Mutating a minibinder against a Cytophagales porin family protein

The target is a porin family protein from Cytophagales: MKKVVLTMFVACCAVASFAQGRFSVGPEVALPMGDFADAVGLGIGGTVRYEAPISGNLNWTATAGFLSFMKETAETPFGDVETSATAIPIQGGIKYYFTESFNGFYAAGELGVHLYKVKAELAGESDDASETEFSFAPGVGYHLGSIDIAARYQIAGDGDYLGFRIAYVFGGK

The starting binder has 74 residues: DGKHRIILNILEFIYKVLSRVFAKQLAELFEELENAPEDDDDSEEEIEEKIEELNKDYEIIKEQIEKAMKKAQQ

All structures and outcomes here are computed predictions, with no binding measurements behind them.

1. The starting binder is the first template, the design to beat. What happens when it receives I10V and L18P in its first helix, where Ile10 rests on the target's Thr83 and Val118, and Leu18 on the target's Phe78? Prediction: The design comes out far behind. No reliable complex emerges, so its contacts are unknown. Proline may break the helix and valine may fill less space, but the two effects cannot be separated.

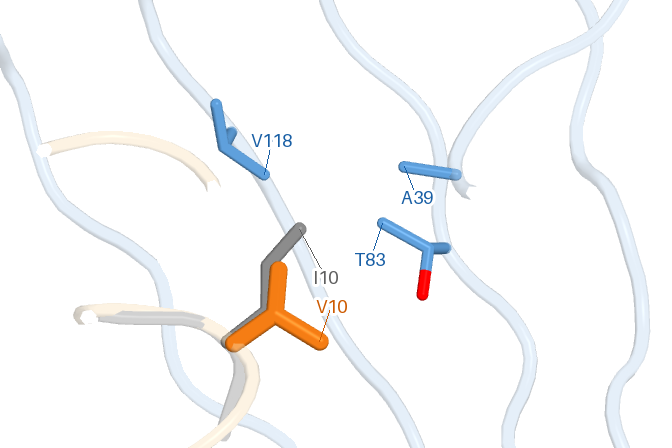
I10V beside target Ala39, Thr83 and Val118, with the old side chain gray, the new one orange and target residues blue. Here and below, any dashes link polar atoms that lie close in one sampled model; a bond that most other predictions lack is treated as absent in the text.

2. How does the binder fare with K3W, Q25F and D57W? Its loop residue Lys3 forms a backbone hydrogen bond with target Asp158, Gln25 grazes target Phe78, and Asp57, in the second helix, meets target Pro77 and Phe78. Prediction: This is a much poorer predicted binder, with no dependable placement on the target. Three new aromatic rings may be more bulk than these sites can take together.

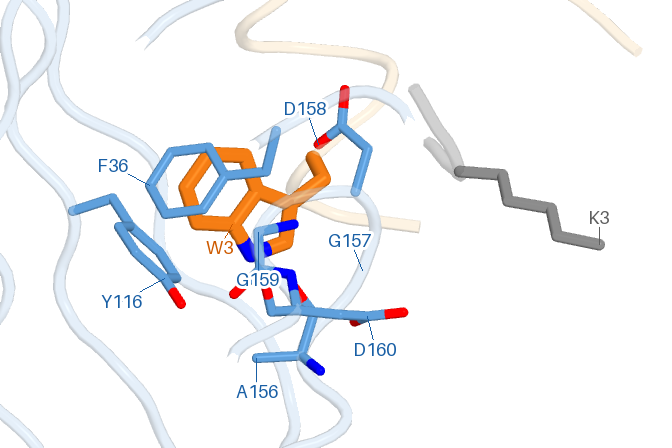
K3W overlaid on the template's pose, near target Phe36, Tyr116 and Asp158.

3. What do I7M, I10F and R20L do to the first helix? Binder Ile7 touches target Asp35 and Asp158, Ile10 lies on target Thr83 and Val118, and Arg20 forms a salt bridge with target Glu125. Prediction: The design falls far behind the template, and its position on the target is uncertain. Leucine cannot pair with a negative charge, so losing the salt bridge is one plausible cause.

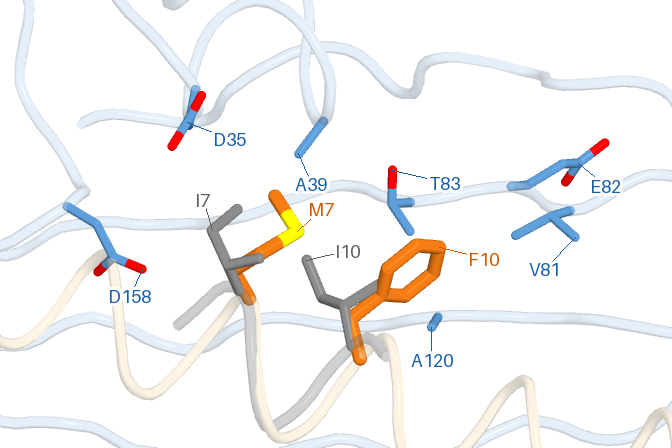
I10F and I7M overlaid on the template's pose, near target Asp35, Ala39, Thr83 and Asp158.

4. What follows from R5H, V21F and I61S? Binder Arg5 forms salt bridges with target Glu131 and Glu133 and hydrogen-bonds to the backbone of target Thr132. Binder Val21 and Ile61 touch target Phe78, and Ile61 also reaches target Thr76. Prediction: Modelled binding is much poorer, without a trustworthy complex. The shorter, mostly neutral histidine probably suits the glutamates less well, though the two mutations around Phe78 could matter as much.

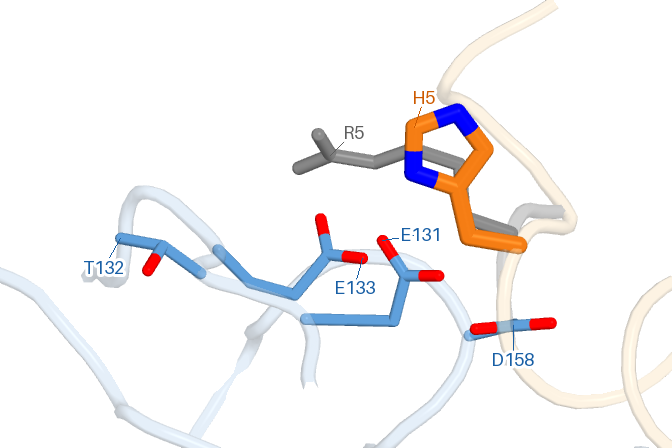
R5H beside target Glu131, Thr132, Glu133 and Asp158.

5. What about F22S, Q25A and D57E? Binder Phe22 lies against target Phe78, Gln25 brushes it, and Asp57 touches both it and target Pro77. Prediction: The design lands far behind. Ser22 still meets Phe78, but Ala25 has no lasting contact and Glu57 keeps only Pro77, which binder Ile61 now also touches. Thinner nonpolar cover for the Phe78 ring is a likely cost.

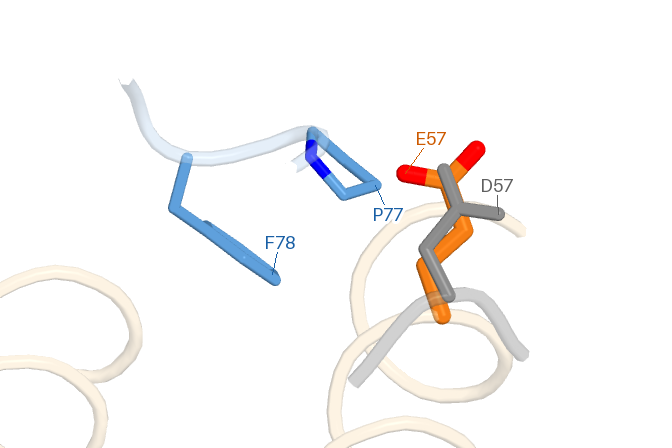
D57E beside target Pro77 and Phe78.

6. How do I7M, I10F and F22W compare with the template? Binder Ile7 contacts target Asp35 and Asp158, Ile10 contacts target Thr83 and Val118, and Phe22 contacts target Phe78. Prediction: The design comes out ahead and becomes the template, carrying all three mutations forward. Met7 lies on target Asp35 and Ala39 and retains the backbone hydrogen bond to Asp158. Phe10 adds target Ala39 and Lys119 to its partners, while Trp22 stays on Phe78. Binder Ile6 gains target Phe36, and binder Ile61 gains target Pro77. The larger nonpolar side chains probably fill the interface more fully. Design 3 shares I7M and I10F, so keeping Arg20, adding Trp22 or both account for the difference between them.

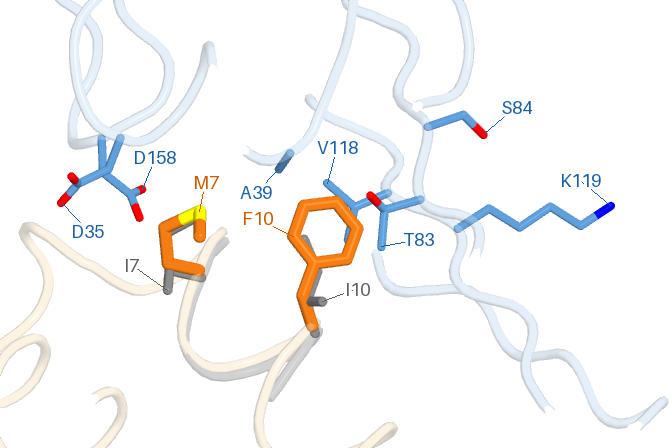
I10F and I7M among target Asp35, Ala39, Thr83, Val118, Lys119 and Asp158.

7. What is the effect of K16N and V21A, given that binder Lys16 has no stable target contact and Val21 rests on target Phe78? Prediction: The result is a poorer predicted binder. Asn16 also lacks a steady partner, and Ala21 only skims target Phe78 and Ala123, although binder Gln25 now settles against Phe78. Alanine may be too small to fill the space valine leaves.

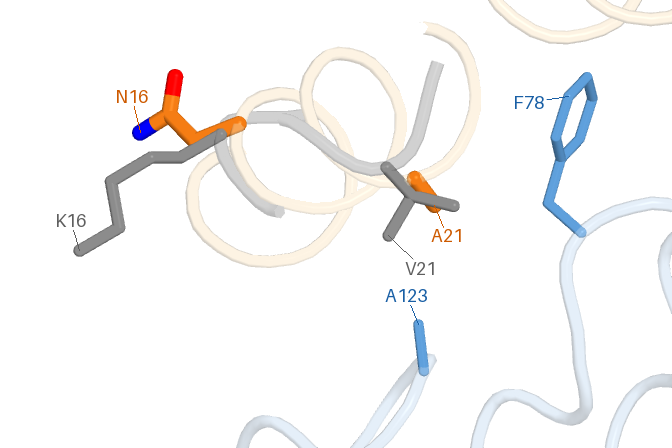
V21A and K16N, shown with target Phe78 and Ala123.

8. What if the binder takes I6K and M7H? Its Ile6 sits among target Phe36, Tyr116, Val118 and Asp158, Met7 touches target Asp35 and Ala39, and both make backbone hydrogen bonds to Asp158. Prediction: The design trails by a wide margin and cannot be placed with confidence. Burying lysine's charge beside largely nonpolar residues is probably costly, and histidine may add to the loss.

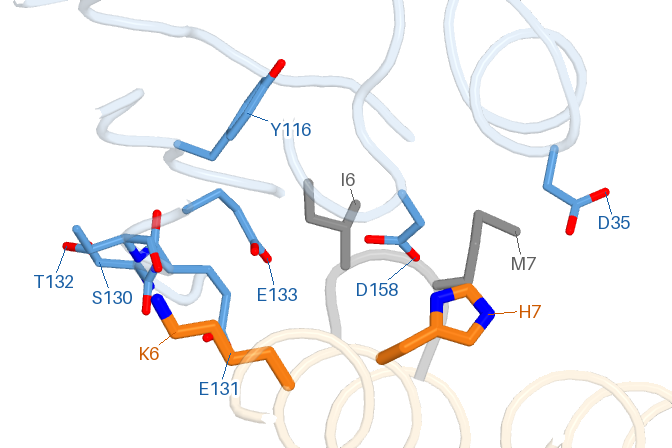
I6K and M7H overlaid on the template's pose, near target Asp35, Tyr116, Glu131 and Asp158.

9. Where do K3R and L18R leave the binder? Its Lys3 bonds to target Asp158 through the backbone, and its Leu18 leans on target Phe78. Prediction: They leave it far behind, with no convincing bound arrangement. K3R preserves the positive charge, so the likelier cause is the new charge at a nonpolar contact with Phe78, though neither mutation is tested alone.

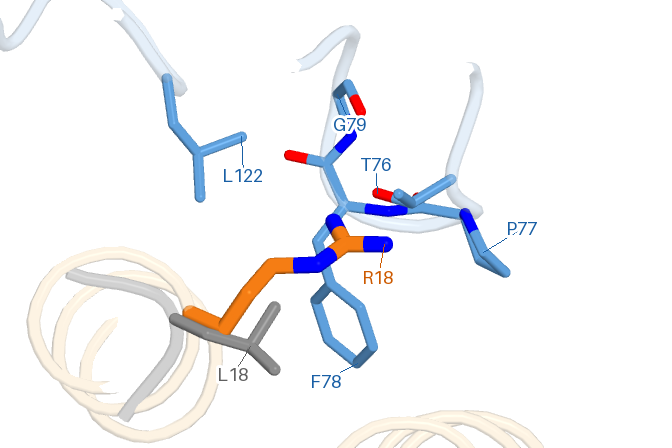
L18R overlaid on the template's pose, near target Pro77, Phe78 and Leu122.

10. How does a design with I6L, D57W and Y58F do? Binder Ile6 meets target Phe36, Tyr116, Val118 and Asp158, Asp57 meets target Pro77 and Phe78, and Tyr58 also meets Phe78. Prediction: It comes out behind the template. All three positions keep their partners, Leu6 adds target Glu131, and binder Met7 gains Phe36. These contacts do not explain the decline.

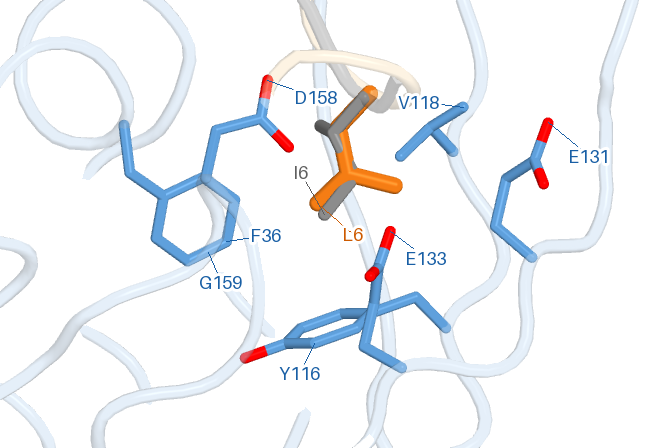
I6L among target Phe36, Tyr116, Val118, Glu131 and Asp158.

11. What comes of G2N, V21Y and D57I? Binder Gly2, in a loop, just reaches target Glu133, while Val21 touches target Phe78 and Asp57 touches target Pro77 and Phe78. Prediction: A far poorer predicted binder results, with no reliable contacts to inspect. Tyrosine may crowd position 21, as phenylalanine may in design 4, but both designs carry other mutations.

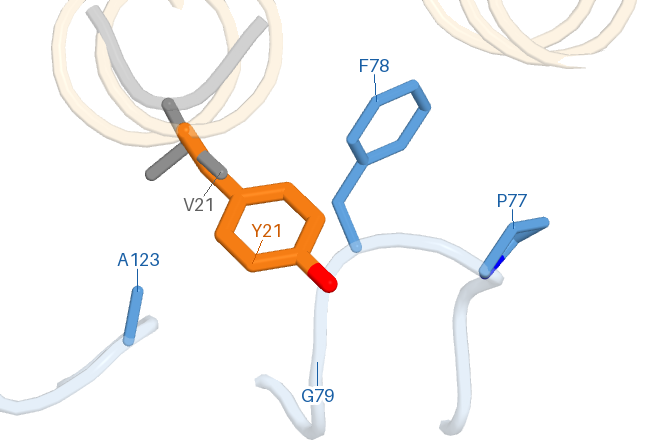
V21Y overlaid on the template's pose, near target Pro77, Phe78 and Ala123.

12. What changes with R5T, V21W and Y58L? Binder Arg5 pairs with target Glu131 and Glu133 and bonds to the backbone of target Thr132. Binder Val21 and Tyr58 both contact target Phe78. Prediction: The template stays far ahead, and the new complex is too uncertain to read. Threonine cannot form salt bridges, tryptophan may be too bulky, and leucine removes an aromatic neighbour of Phe78. Any of these could contribute.

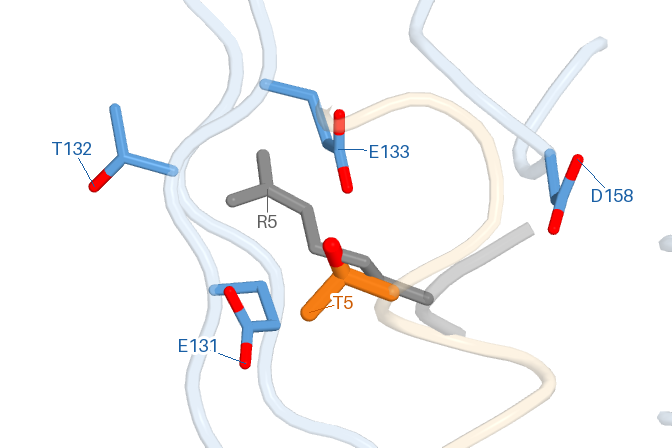
R5T beside target Glu131, Thr132, Glu133 and Asp158.

13. How does the binder respond to F13P and V21A? Its Phe13 spreads over target Ala120, Glu121, Glu125, Ser126 and Asp127, and its Val21 touches target Phe78. Prediction: The design finishes far behind. Pro13 contacts target Asp127, Asp128 and Ala129, and Ala21 contacts target Leu122. Despite some gains elsewhere, binder Arg5 loses its bond to target Thr132, and binder Ile6 loses target Phe36 and Val118. Proline may distort the helix, compounding any cost of the small Ala21.

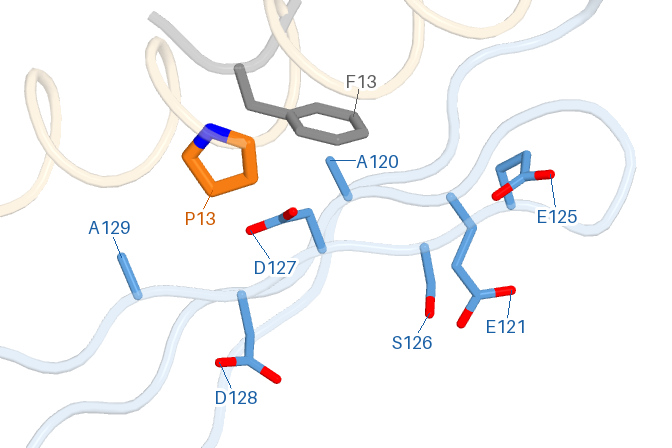
F13P beside target Ala120, Glu121 and Glu125 through Ala129.

14. And F13H with Y58V? Binder Phe13 covers that same patch, including target Ala120 and Asp127, while Tyr58 rests on target Phe78. Prediction: This design is a much poorer predicted binder. His13 hydrogen-bonds to Asp127 and touches target Ala129, and Val58 keeps Phe78. Other contacts shift, with binder Ile6 leaving target Val118 and binder Asn9 leaving Ala129. The new hydrogen bond may not make up for reduced nonpolar surface at the two mutated positions.

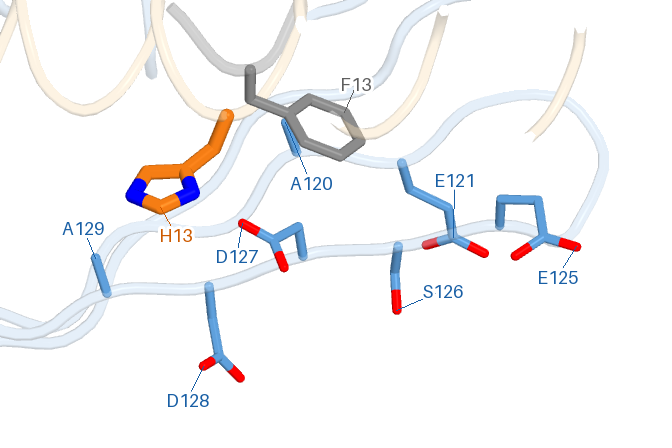
F13H beside target Ala120, Asp127 and Ala129.

15. What do M7I, D57N and Y58N bring? Binder Met7, which returns to its starting identity, touches target Asp35 and Ala39. Binder Asp57 meets target Pro77 and Phe78, and Tyr58 meets Phe78. Prediction: The design drops far behind. Ile7 trades Ala39 for packing against target Asp158, and both asparagines keep the old partners. A small polar residue at position 58 probably covers Phe78 less well, though the reversion may also count.

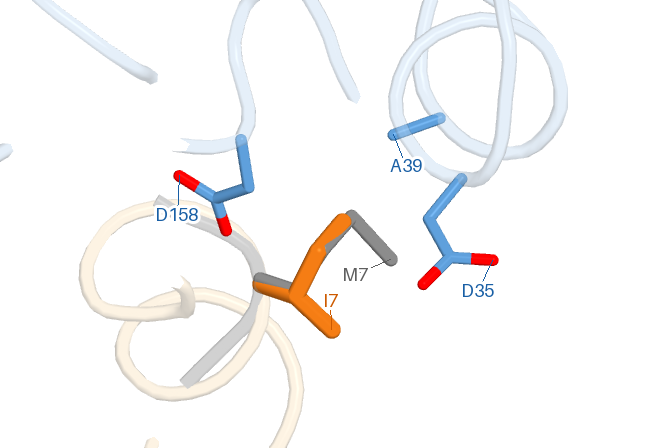
M7I beside target Asp35, Ala39 and Asp158.

16. How do R5Y, I6N and F13W turn out? Binder Arg5 engages target Glu131, Thr132 and Glu133, Ile6 sits by target Phe36, Tyr116, Val118 and Asp158, and Phe13 covers the patch around target Ala120. Prediction: Expected binding is far poorer, and no credible placement is found. Lost charge pairing, a polar residue in a nonpolar site and extra bulk are all possible reasons.

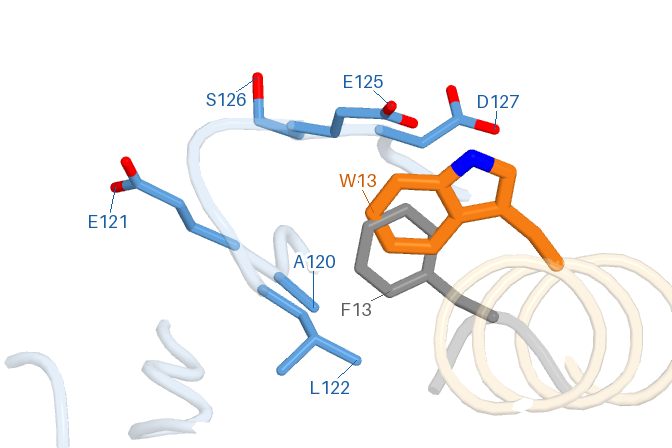
F13W beside target Ala120, Glu121, Leu122, Glu125 and Asp127.

17. What happens with L54M and Y58D in the second helix, where binder Leu54 and Tyr58 both press against target Phe78? Prediction: The design comes out far behind, with its bound position unresolved. Aspartate's negative charge probably suits the Phe78 ring poorly, although methionine's share is unknown.

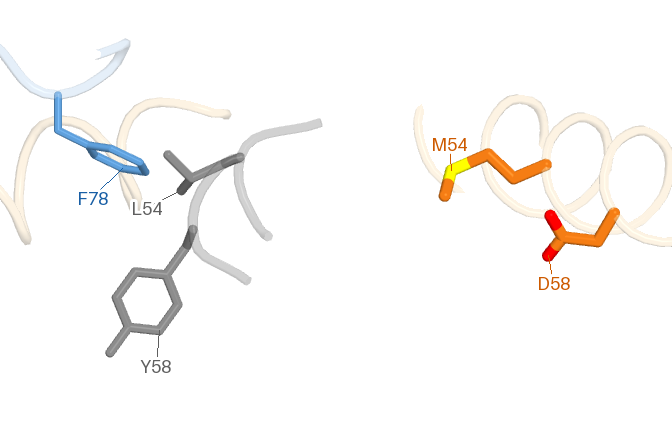
Y58D and L54M overlaid on the template's pose, near target Phe78.

18. What results from F13V and E49A? Binder Phe13 touches target Ala120, Glu121, Glu125, Ser126 and Asp127, while Glu49, in the second helix, has no consistent target contact. Prediction: This is a better predicted binder, and it becomes the template. Val13 lies on target Ala120, Asp127, Asp128 and Ala129. Binder Phe10 gains target Phe36 and Val40 while losing Lys119, and binder Ile6 exchanges target Val118 for Glu133. A compact nonpolar residue at position 13 may let the helix seat Phe10 better, but a contribution from E49A cannot be excluded.

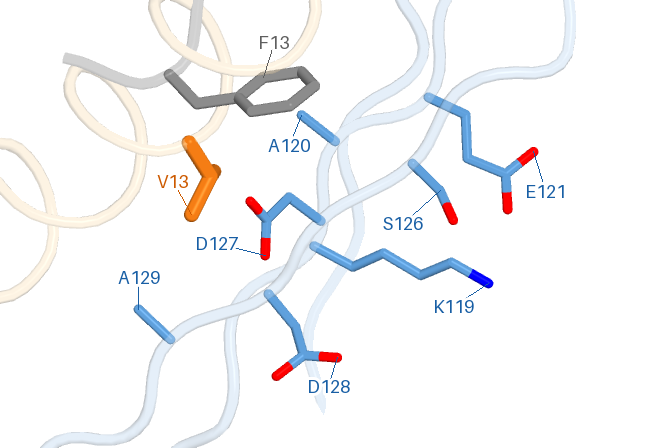
F13V beside target Ala120, Asp127, Asp128 and Ala129.

Design 18 is the best overall and comes out far ahead of the starting binder in the prediction, with a confidently modelled interface. It carries I7M, I10F, F13V, F22W and E49A: DGKHRIMLNFLEVIYKVLSRVWAKQLAELFEELENAPEDDDDSEEEIEAKIEELNKDYEIIKEQIEKAMKKAQQ

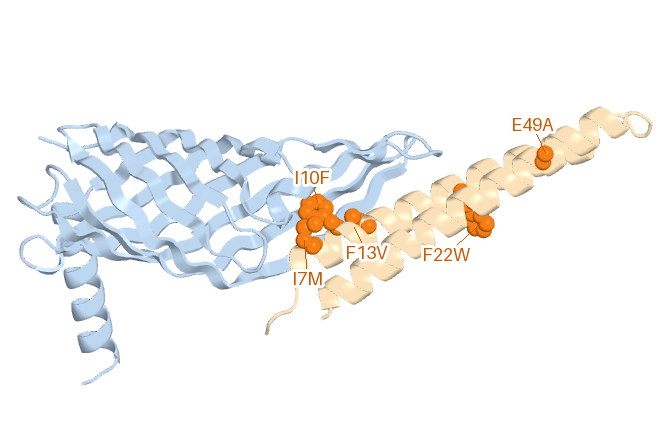
The final complex, with the target pale blue, the binder pale orange and side chains that differ from the start as orange spheres.

What does this target want from a binder? The predictions favor a nonpolar face along the binder's first helix: Ile6 against target Phe36 and Tyr116, Met7 against target Asp35 and Ala39, an aromatic Phe10 among target Phe36, Val40, Thr83 and Val118, and a compact Val13 by target Ala120. They also favor surrounding the target's Phe78 with binder Leu18, Val21, Trp22, Leu54, Tyr58 and Ile61, with Asp57 alongside. Polar contacts complete the modelled interface. Binder Arg5 and Asn9 engage target Glu131, binder Arg20 and Lys24 pair with target Glu125, and binder positions 6 and 7 make backbone hydrogen bonds to target Asp158.

The predictions disfavor proline in the first helix, loss of either arginine, polar or charged replacements at binder positions 6 and 18, alanine or an aromatic ring at 21, and loss of the ring at 22 or 58. Since every design changes several residues, these preferences are inferences from combinations of mutations.